# Recognition of an IS200-like transposase by a helical minibinder

The target is a transposase IS200-like domain-containing protein from Alteromonadales. Its site spans a face of beta strands, the adjoining loops and a helical region near the C-terminus. The binder has 82 residues and meets this surface with two helices joined by a loop. All structures and binding outcomes here come from computation, not experiment.

Target sequence: MEVRVSSHGLYRLQYHVVWVTKYRRRILKPFVVEYLRKVLPKLLRSMPGVTIERMGFDNDHMHMLMVIPPKYSIAEVMGKLKAQSASNMRKTFKWLGKVYWNENIVWSPGYFVSSVGLDEHTIRNYVEHQGRKDSDQLRMEL

Starting binder: SEQEAREEALYARFRREHRANFLAFFRSVGRQLPAVLRGYDGDDPADQARVRRFFRGQERAFKRRFFRNLRRLRREVLAVRQ

Co-folded model of the target and the binder:
């Protein structure tokens, strides 16, 4: 199902996104985490409408609650954000060059995502169309 | 109208509950990630598939709760319209 922007506000598509560090290296020290909490939102300035609502960290993985407008592909957003954050991290924390010898990376390839988008229009449509007996159609579209 | 105001209050409550449930979902998955990622090798397709299955299961469970709450909202709105 396609989510549309309406005059009543932007319908939110919320995603739970998980990134794992390359080779499971335990690089996400508190100091690095503090840096990422500041940098990741700044990097989203190049993708208007994409926001991070929550971040959680462990030593070798992170996860985020993100809003990604339907005009962007999830893969496009992840690719840009991973590449830009890795570049900025390696510039700021030179020791990463020793951890990831001869590679310009920080994150494992790929990502894991769960889509649990809130679509106000779909919710109201479900309530207004009482004759629809099959909630499976709504479930398939969420 | 009074009916419309009561209905909008039901939608507002549903949105608040959904946000709370979504945040709880986020925290619950976060607590499970260390165990789920134990031994995870990002270059191993079998590990990728295993973790992906975990996320699909979590998403399915959350959507089941969402649909339950959505059916409740519909009942409540219908009750207001009687």
């Amino acid at each position: 199902m396609e989510v549309r922007v309406s005059s009543h506000g932007l319908y939110r598509l919320q995603y739970h996104v998980v990134w794992v560090t390359k080779y499971r290296r335990r690089i996400l020290k508190p100091f690095v985490v503090e840096y990422l909490r500041k940098v990741l939102p700044k990097l989203l300035r190049s993708m208007p409408g994409v926001t991070i609502e929550r971040m959680g960290f462990d030593n070798d993985h992170m996860h985020m609650l993100m809003v990604i407008p339907p005009k962007y592909s999830i893969a496009e957003v992840m690719g840009k954000l991973k590449a830009q954050s890795a570049s900025n991290m390696r510039k700021t924390f030179k020791w990463l060059g020793k951890v990831y010898w001869n590679e310009n990376i920080v994150w494992s390839p790929g990502y894991f995502v769960s889509s649990v988008g809130l679509d106000e229009h779909t919710i109201r449509n479900y309530v207004e169309h009482q004759g629809r007996k099959d909630s499976d159609q709504l479930r398939m579209e969420l | 109208s009074e009916q419309e105001a009561r209905e909008e209050a039901l939608y507002a409550r549903f949105r608040r509950e959904h946000r709370a449930n979504f945040l709880a979902f986020f925290r619950s998955v976060g607590r499970q990630l260390p165990a789920v990622l134990r031994g995870y090798d990002g270059d191993d397709p079998a590990d990728q598939a295993r973790v992906r299955r975990f996320f699909r299961g979590q998403e399915r469970a959350f959507k089941r709760r969402f649909f339950r709450n959505l059916r409740r909202l519909r009942r409540e709105v219908l009750a207001v319209r009687q």

Each trial edits the best design so far and is compared with it. Edits are carried forward only when the trial ranks better.

## The connecting loop and the strand face

Trial 1 changes Tyr40 to Gln and Phe55 to Val, and ranks worse. In the binder's loop, Tyr40 lies against target Val20, Arg24 and Phe112, whereas Gln keeps only the backbone hydrogen bond to Arg24. On the second helix, Val55 loses the ring's contacts with target Val18 and Phe112. Both edits probably leave a hydrophobic patch less covered.

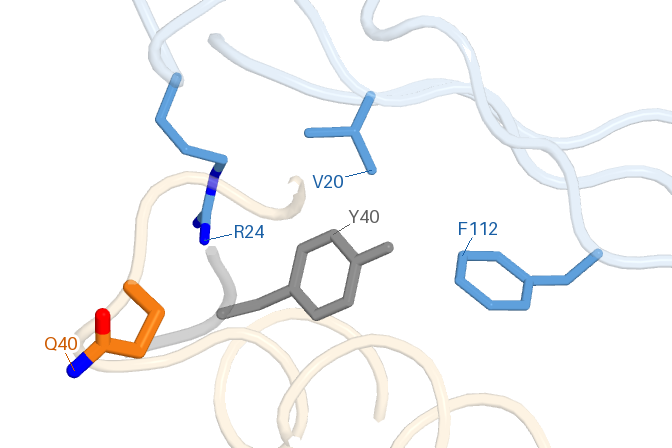
Tyr40 to Gln beside target Val20, Arg24 and Phe112, with the old side chain gray, the new one orange and target residues blue. Here and below, any dashes link polar atoms that lie close in one sampled model; the text goes by what most predictions agree on, which may be fewer bonds.

Trial 2 combines Leu37 to Asn, Glu59 to His and Leu70 to Phe, and comes out far behind in the prediction. The original residues touch separate parts of the target: Val20 and His61, Ser114 and Ser115, and Tyr126 and Leu138, respectively. The variant cannot be placed reliably, so its contacts offer no explanation.

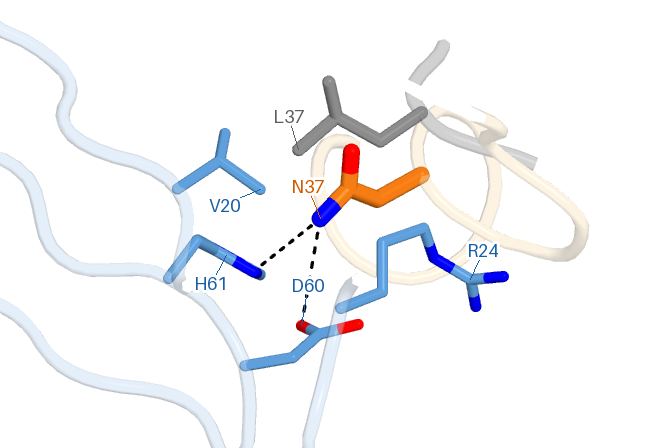
Leu37 to Asn near target Val20, Arg24 and His61.

With Tyr11 to Phe and His18 to Gln, trial 3 ranks about the same. On the binder's first helix, Phe11 retains target Arg124 and Val127 but loses Ile123, while His18 has little contact to give up. Neither the hydroxyl nor the imidazole seems essential.

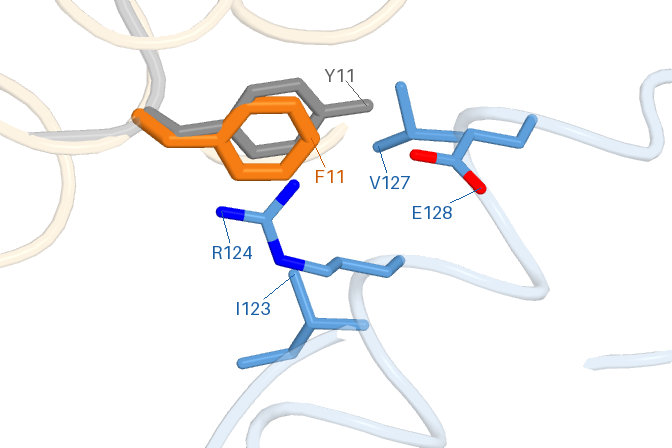
Tyr11 to Phe beside target Ile123, Arg124 and Val127.

Trial 4, Phe55 to Met with Phe67 to Arg, is predicted to bind more tightly. Met55 keeps target Val18 and Phe112 and adds Val113, perhaps because a flexible hydrophobic chain follows the strands better than a ring. Arg67 gives up packing with target Leu138 and Arg139 and only grazes Leu142. The credit cannot be divided, and both edits are carried forward.

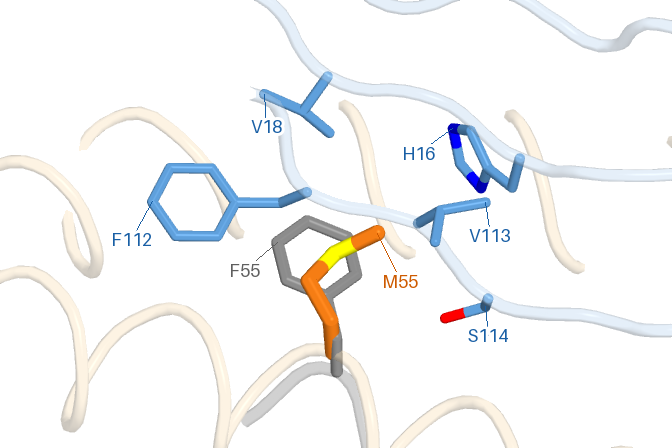
Phe55 to Met among target Val18, Phe112 and Val113.

## Along the two binder helices

Trial 5 changes Tyr11 to Phe, Arg19 to Glu and Leu78 to Glu, leaving the prediction essentially unchanged. Glu19 removes a positive charge near target Arg54 but finds no lasting partner. The other two positions keep their neighbours, with Glu78 still against target Gln130.

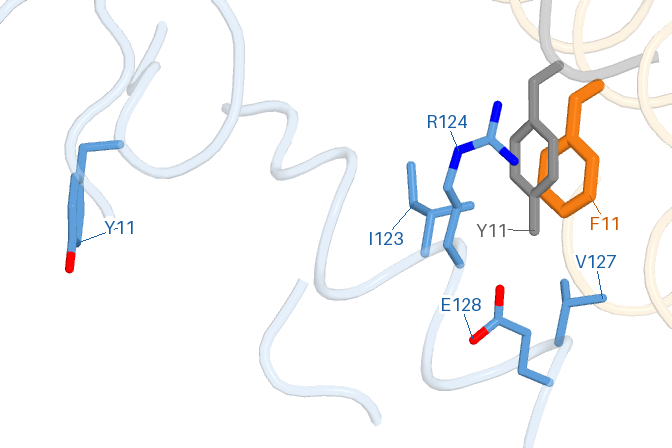
Binder Tyr11 to Phe near target Arg124, Val127 and Glu128.

In trial 6, Tyr40 to Gln and Leu70 to Lys make the modelled interaction much weaker. Gln40 again sheds the loop's packing, and binder Met55 loses target Phe112 and Val113. Lys70 stays beside target Ile123 and Tyr126 but loses Leu138. A charge among these largely nonpolar neighbours may add to the cost.

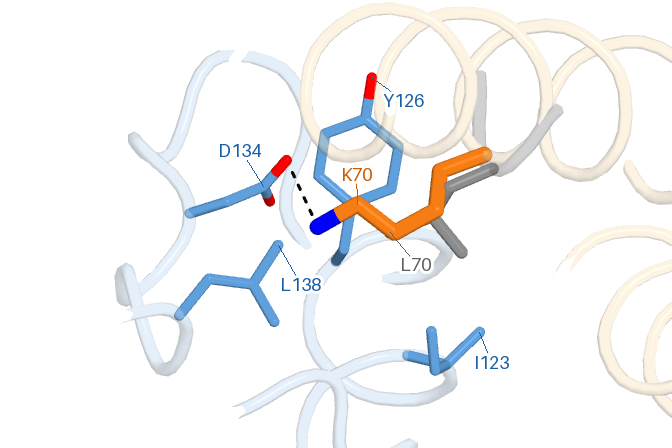
Leu70 to Lys near target Ile123, Tyr126 and Leu138.

Trial 7 pairs Tyr11 to Phe with Lys63 to Tyr and comes out about level. Phe11 keeps the same contacts. Position 63 moves its packing from target Leu142 to Ser115 and Val116, and its hydrogen bond to the Ser115 backbone, apparently an even trade.

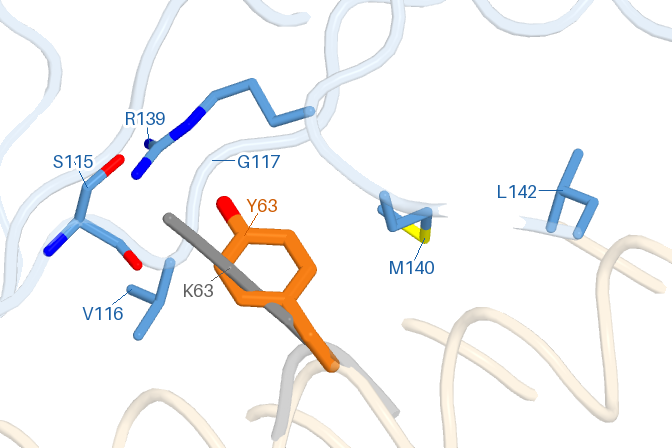
Lys63 to Tyr near target Ser115, Val116 and Leu142.

Leu37 to Val, Tyr40 to Lys and Arg81 to Ala, together in trial 8, are expected to hurt greatly. The shorter Val37 no longer reaches target His61, Lys40 only brushes target Tyr23 and Arg24, and Ala81 cannot form the salt bridge to target Glu128. Lost packing around the binder's loop is a plausible contributor.

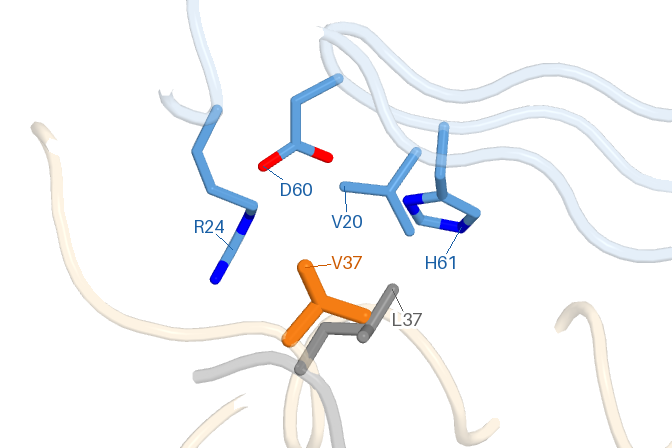
Leu37 to Val beside target Val20, Arg24 and His61.

Trial 9 changes only Gln48 to Ile, and the ranking scarcely moves. Both side chains merely skim target Phe112, so the added hydrophobic surface probably has little to cover.

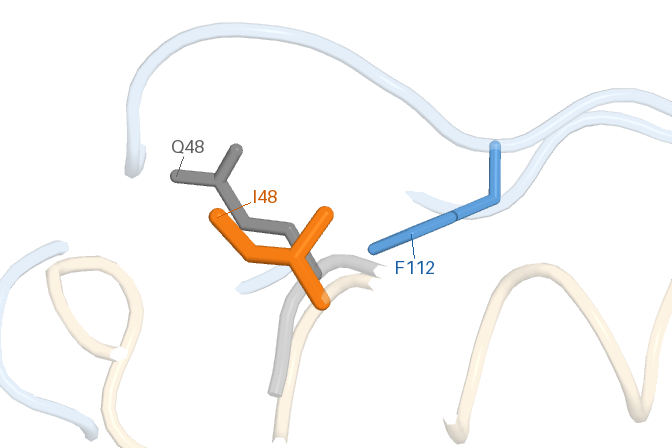
Gln48 to Ile near target Phe112.

Trial 10, Leu33 to Glu with Arg74 to Pro, ranks far worse. Glu33 gains hydrogen bonds to target His16 and His63 but loses Val18 and His61, and the new bonds may not repay the burial of a charge. Pro74 retains the packing but drops a hydrogen bond to the target Gln130 backbone. Proline may also strain the second helix.

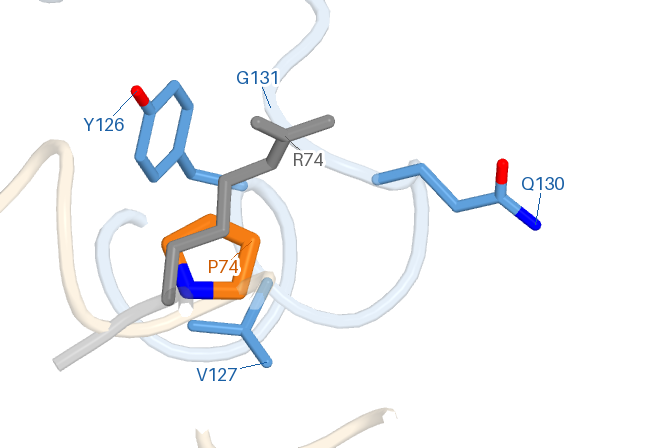
Arg74 to Pro near target Tyr126, Val127 and Gln130, with the old binder laid onto the new pose.

## The target's loops and the edges of the site

In trial 11, Phe66 to Val comes out ahead in the prediction. This second-helix position keeps target Leu118 and exchanges Ile123 for Leu142. Meanwhile binder Tyr11 reaches target Ile123 and binder Phe14 reaches target Leu118, suggesting that the smaller side chain lets the first helix settle closer. Val66 is carried forward.

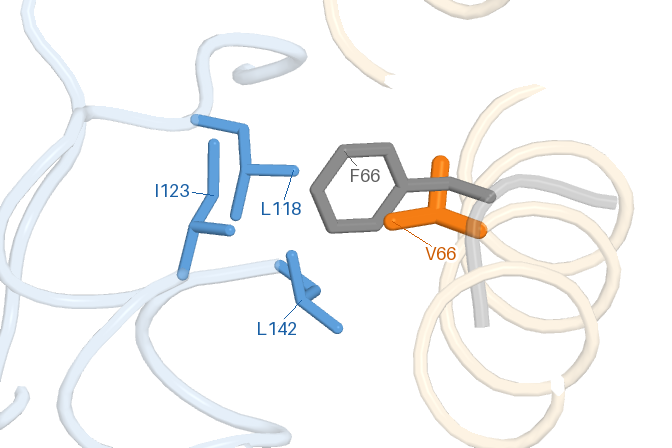
Phe66 to Val among target Leu118, Ile123 and Leu142.

Trial 12 changes Phe25 to Thr and Pro34 to Trp, and is predicted to bind more weakly. Position 25 trades target Val116 for His16, and the bulky Trp34 makes only glancing contact with target His61, where proline sat snugly. Binder Met55 also loses target Phe112 and its backbone hydrogen bond to Ser114, so the disturbance seems to spread.

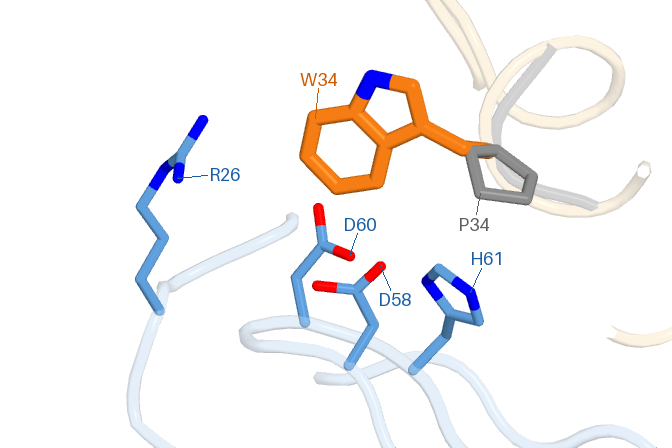
Pro34 to Trp near target Asp58 and His61.

Arg74 to Ala, alone in trial 13, makes no clear difference to the prediction. Alanine still touches target Val127 and Gln130 but loses Tyr126 and the hydrogen bond. That bond therefore looks dispensable, which points to proline itself, Glu33 or both as the trouble in trial 10.

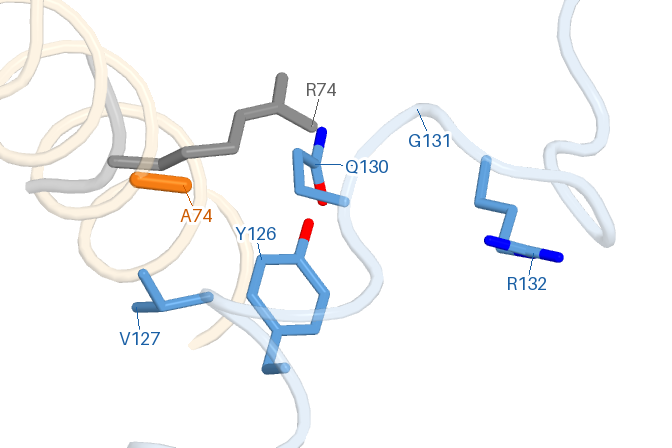
Arg74 to Ala beside target Tyr126, Val127 and Gln130.

## Across the strands to the target's helix

Trial 14 brings together Phe22 to Ala, Leu33 to Gln and Leu37 to Met, and the modelled interaction gets weaker. Ala22 hardly reaches target Gln14, Leu65 and Val116, which the ring covered. Gln33 loses target His63, and Met37 loses the backbone hydrogen bond to target Arg24. Thinner packing along the first helix probably outweighs new polar contacts elsewhere.

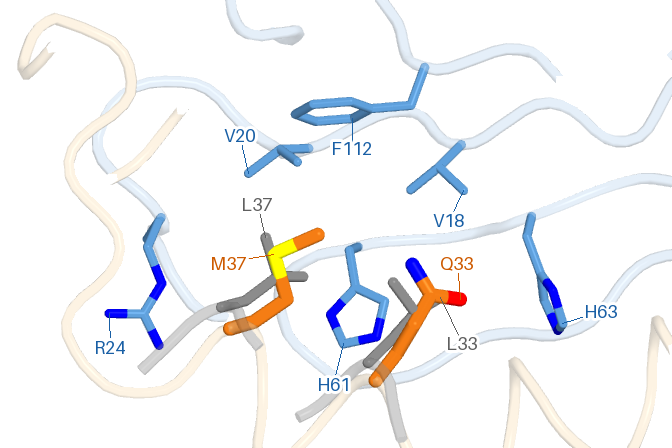
Leu33 to Gln and Leu37 to Met near target Val18, Val20, His61 and His63.

Trial 15 changes Asp43 to Gln, Arg52 to His and Glu59 to Arg, and ranks worse. His52 gains packing with target Phe112, and Arg59 adds a hydrogen bond to the target Leu142 backbone. However, neutral Gln43 forfeits the salt bridge to target Lys22, and binder Met55 loses target Phe112. These losses may count for more.

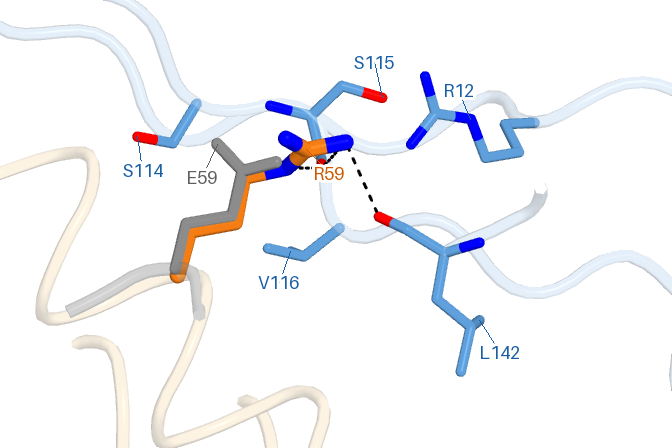
Glu59 to Arg near target Ser114, Ser115 and Leu142.

With Tyr40 to Met and Lys63 to Arg, trial 16 falls behind in the prediction. Met40 touches target Phe112 and forms a backbone hydrogen bond to Arg24, but lacks the ring's packing against Val20 and Arg24. Arg63 keeps the bond to target Ser115 and exchanges Leu142 for the target's Tyr11. Hydrophobicity alone may not replace a broad ring at position 40.

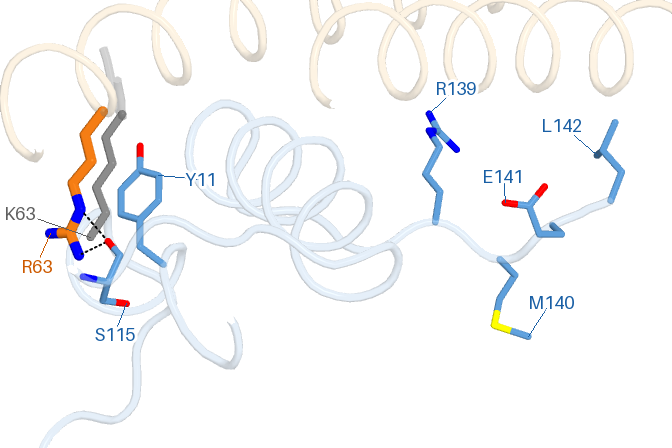
Lys63 to Arg near target Tyr11, Ser115 and Leu142.

Trial 17 combines Tyr11 to Trp, Leu23 to Ser and Val29 to Ser, and ranks better. Trp11 lays a larger ring on the same target residues, Ile123, Arg124 and Val127. Ser23 replaces packing against target Arg54 with a hydrogen bond, plausibly a better match for a charged partner, while Ser29 largely withdraws from target His16. Binder Phe14 shifts to target Leu10, and binder Glu8 loses its salt bridge to target Arg124. No single edit can claim the gain, and all three are kept.

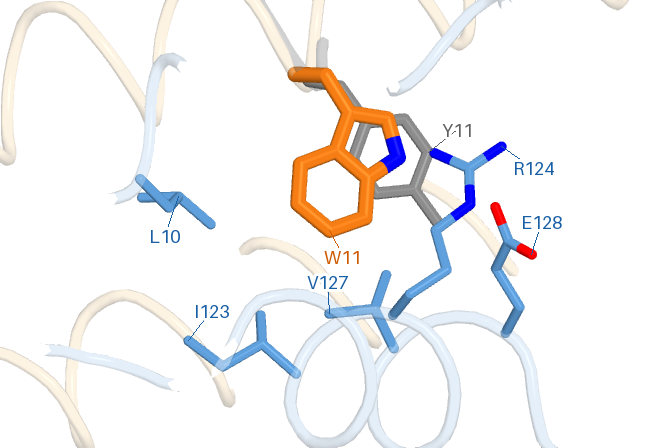
Tyr11 to Trp among target Leu10, Ile123, Arg124 and Val127.

## The whole interface

The best design overall comes from trial 17 and ranks far better than the start. It carries Trp11, Ser23, Ser29, Met55, Val66 and Arg67.

Final binder: SEQEAREEALWARFRREHRANFSAFFRSSGRQLPAVLRGYDGDDPADQARVRRFMRGQERAFKRRVRRNLRRLRREVLAVRQ

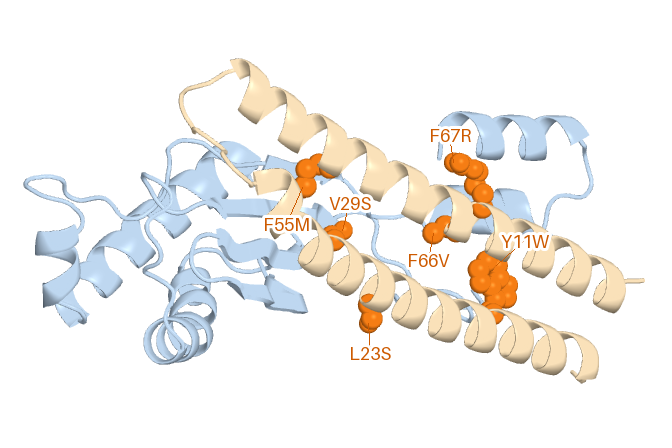
The final complex, with the target pale blue, the binder pale orange and side chains that differ from the start as orange spheres.

The predictions favor continuous hydrophobic cover over the target's strands, supplied by binder rings at 22, 25, 26 and 40, leucines at 33 and 37, and methionine at 55. Every trial replacing Leu33, Leu37 or Tyr40 ranks worse, as does every trial that parts binder Met55 from target Phe112. This evidence comes from combined edits, and the case for binder Phe26 rests on contacts alone.

Toward the target's helical region, the predictions favor an aromatic residue at binder position 11, leucine at 70 and the smaller valine at 66, the only gain traced to a single edit. Serines at 23 and 29 are accommodated, and positions 48 and 74 tolerate isoleucine and alanine, respectively. The weaker variants argue against charges at 33, 40 or 70, shorter side chains at 22 or 37, proline in the second helix, and giving up packing or the binder's Asp43 salt bridge for extra hydrogen bonds around the strand face.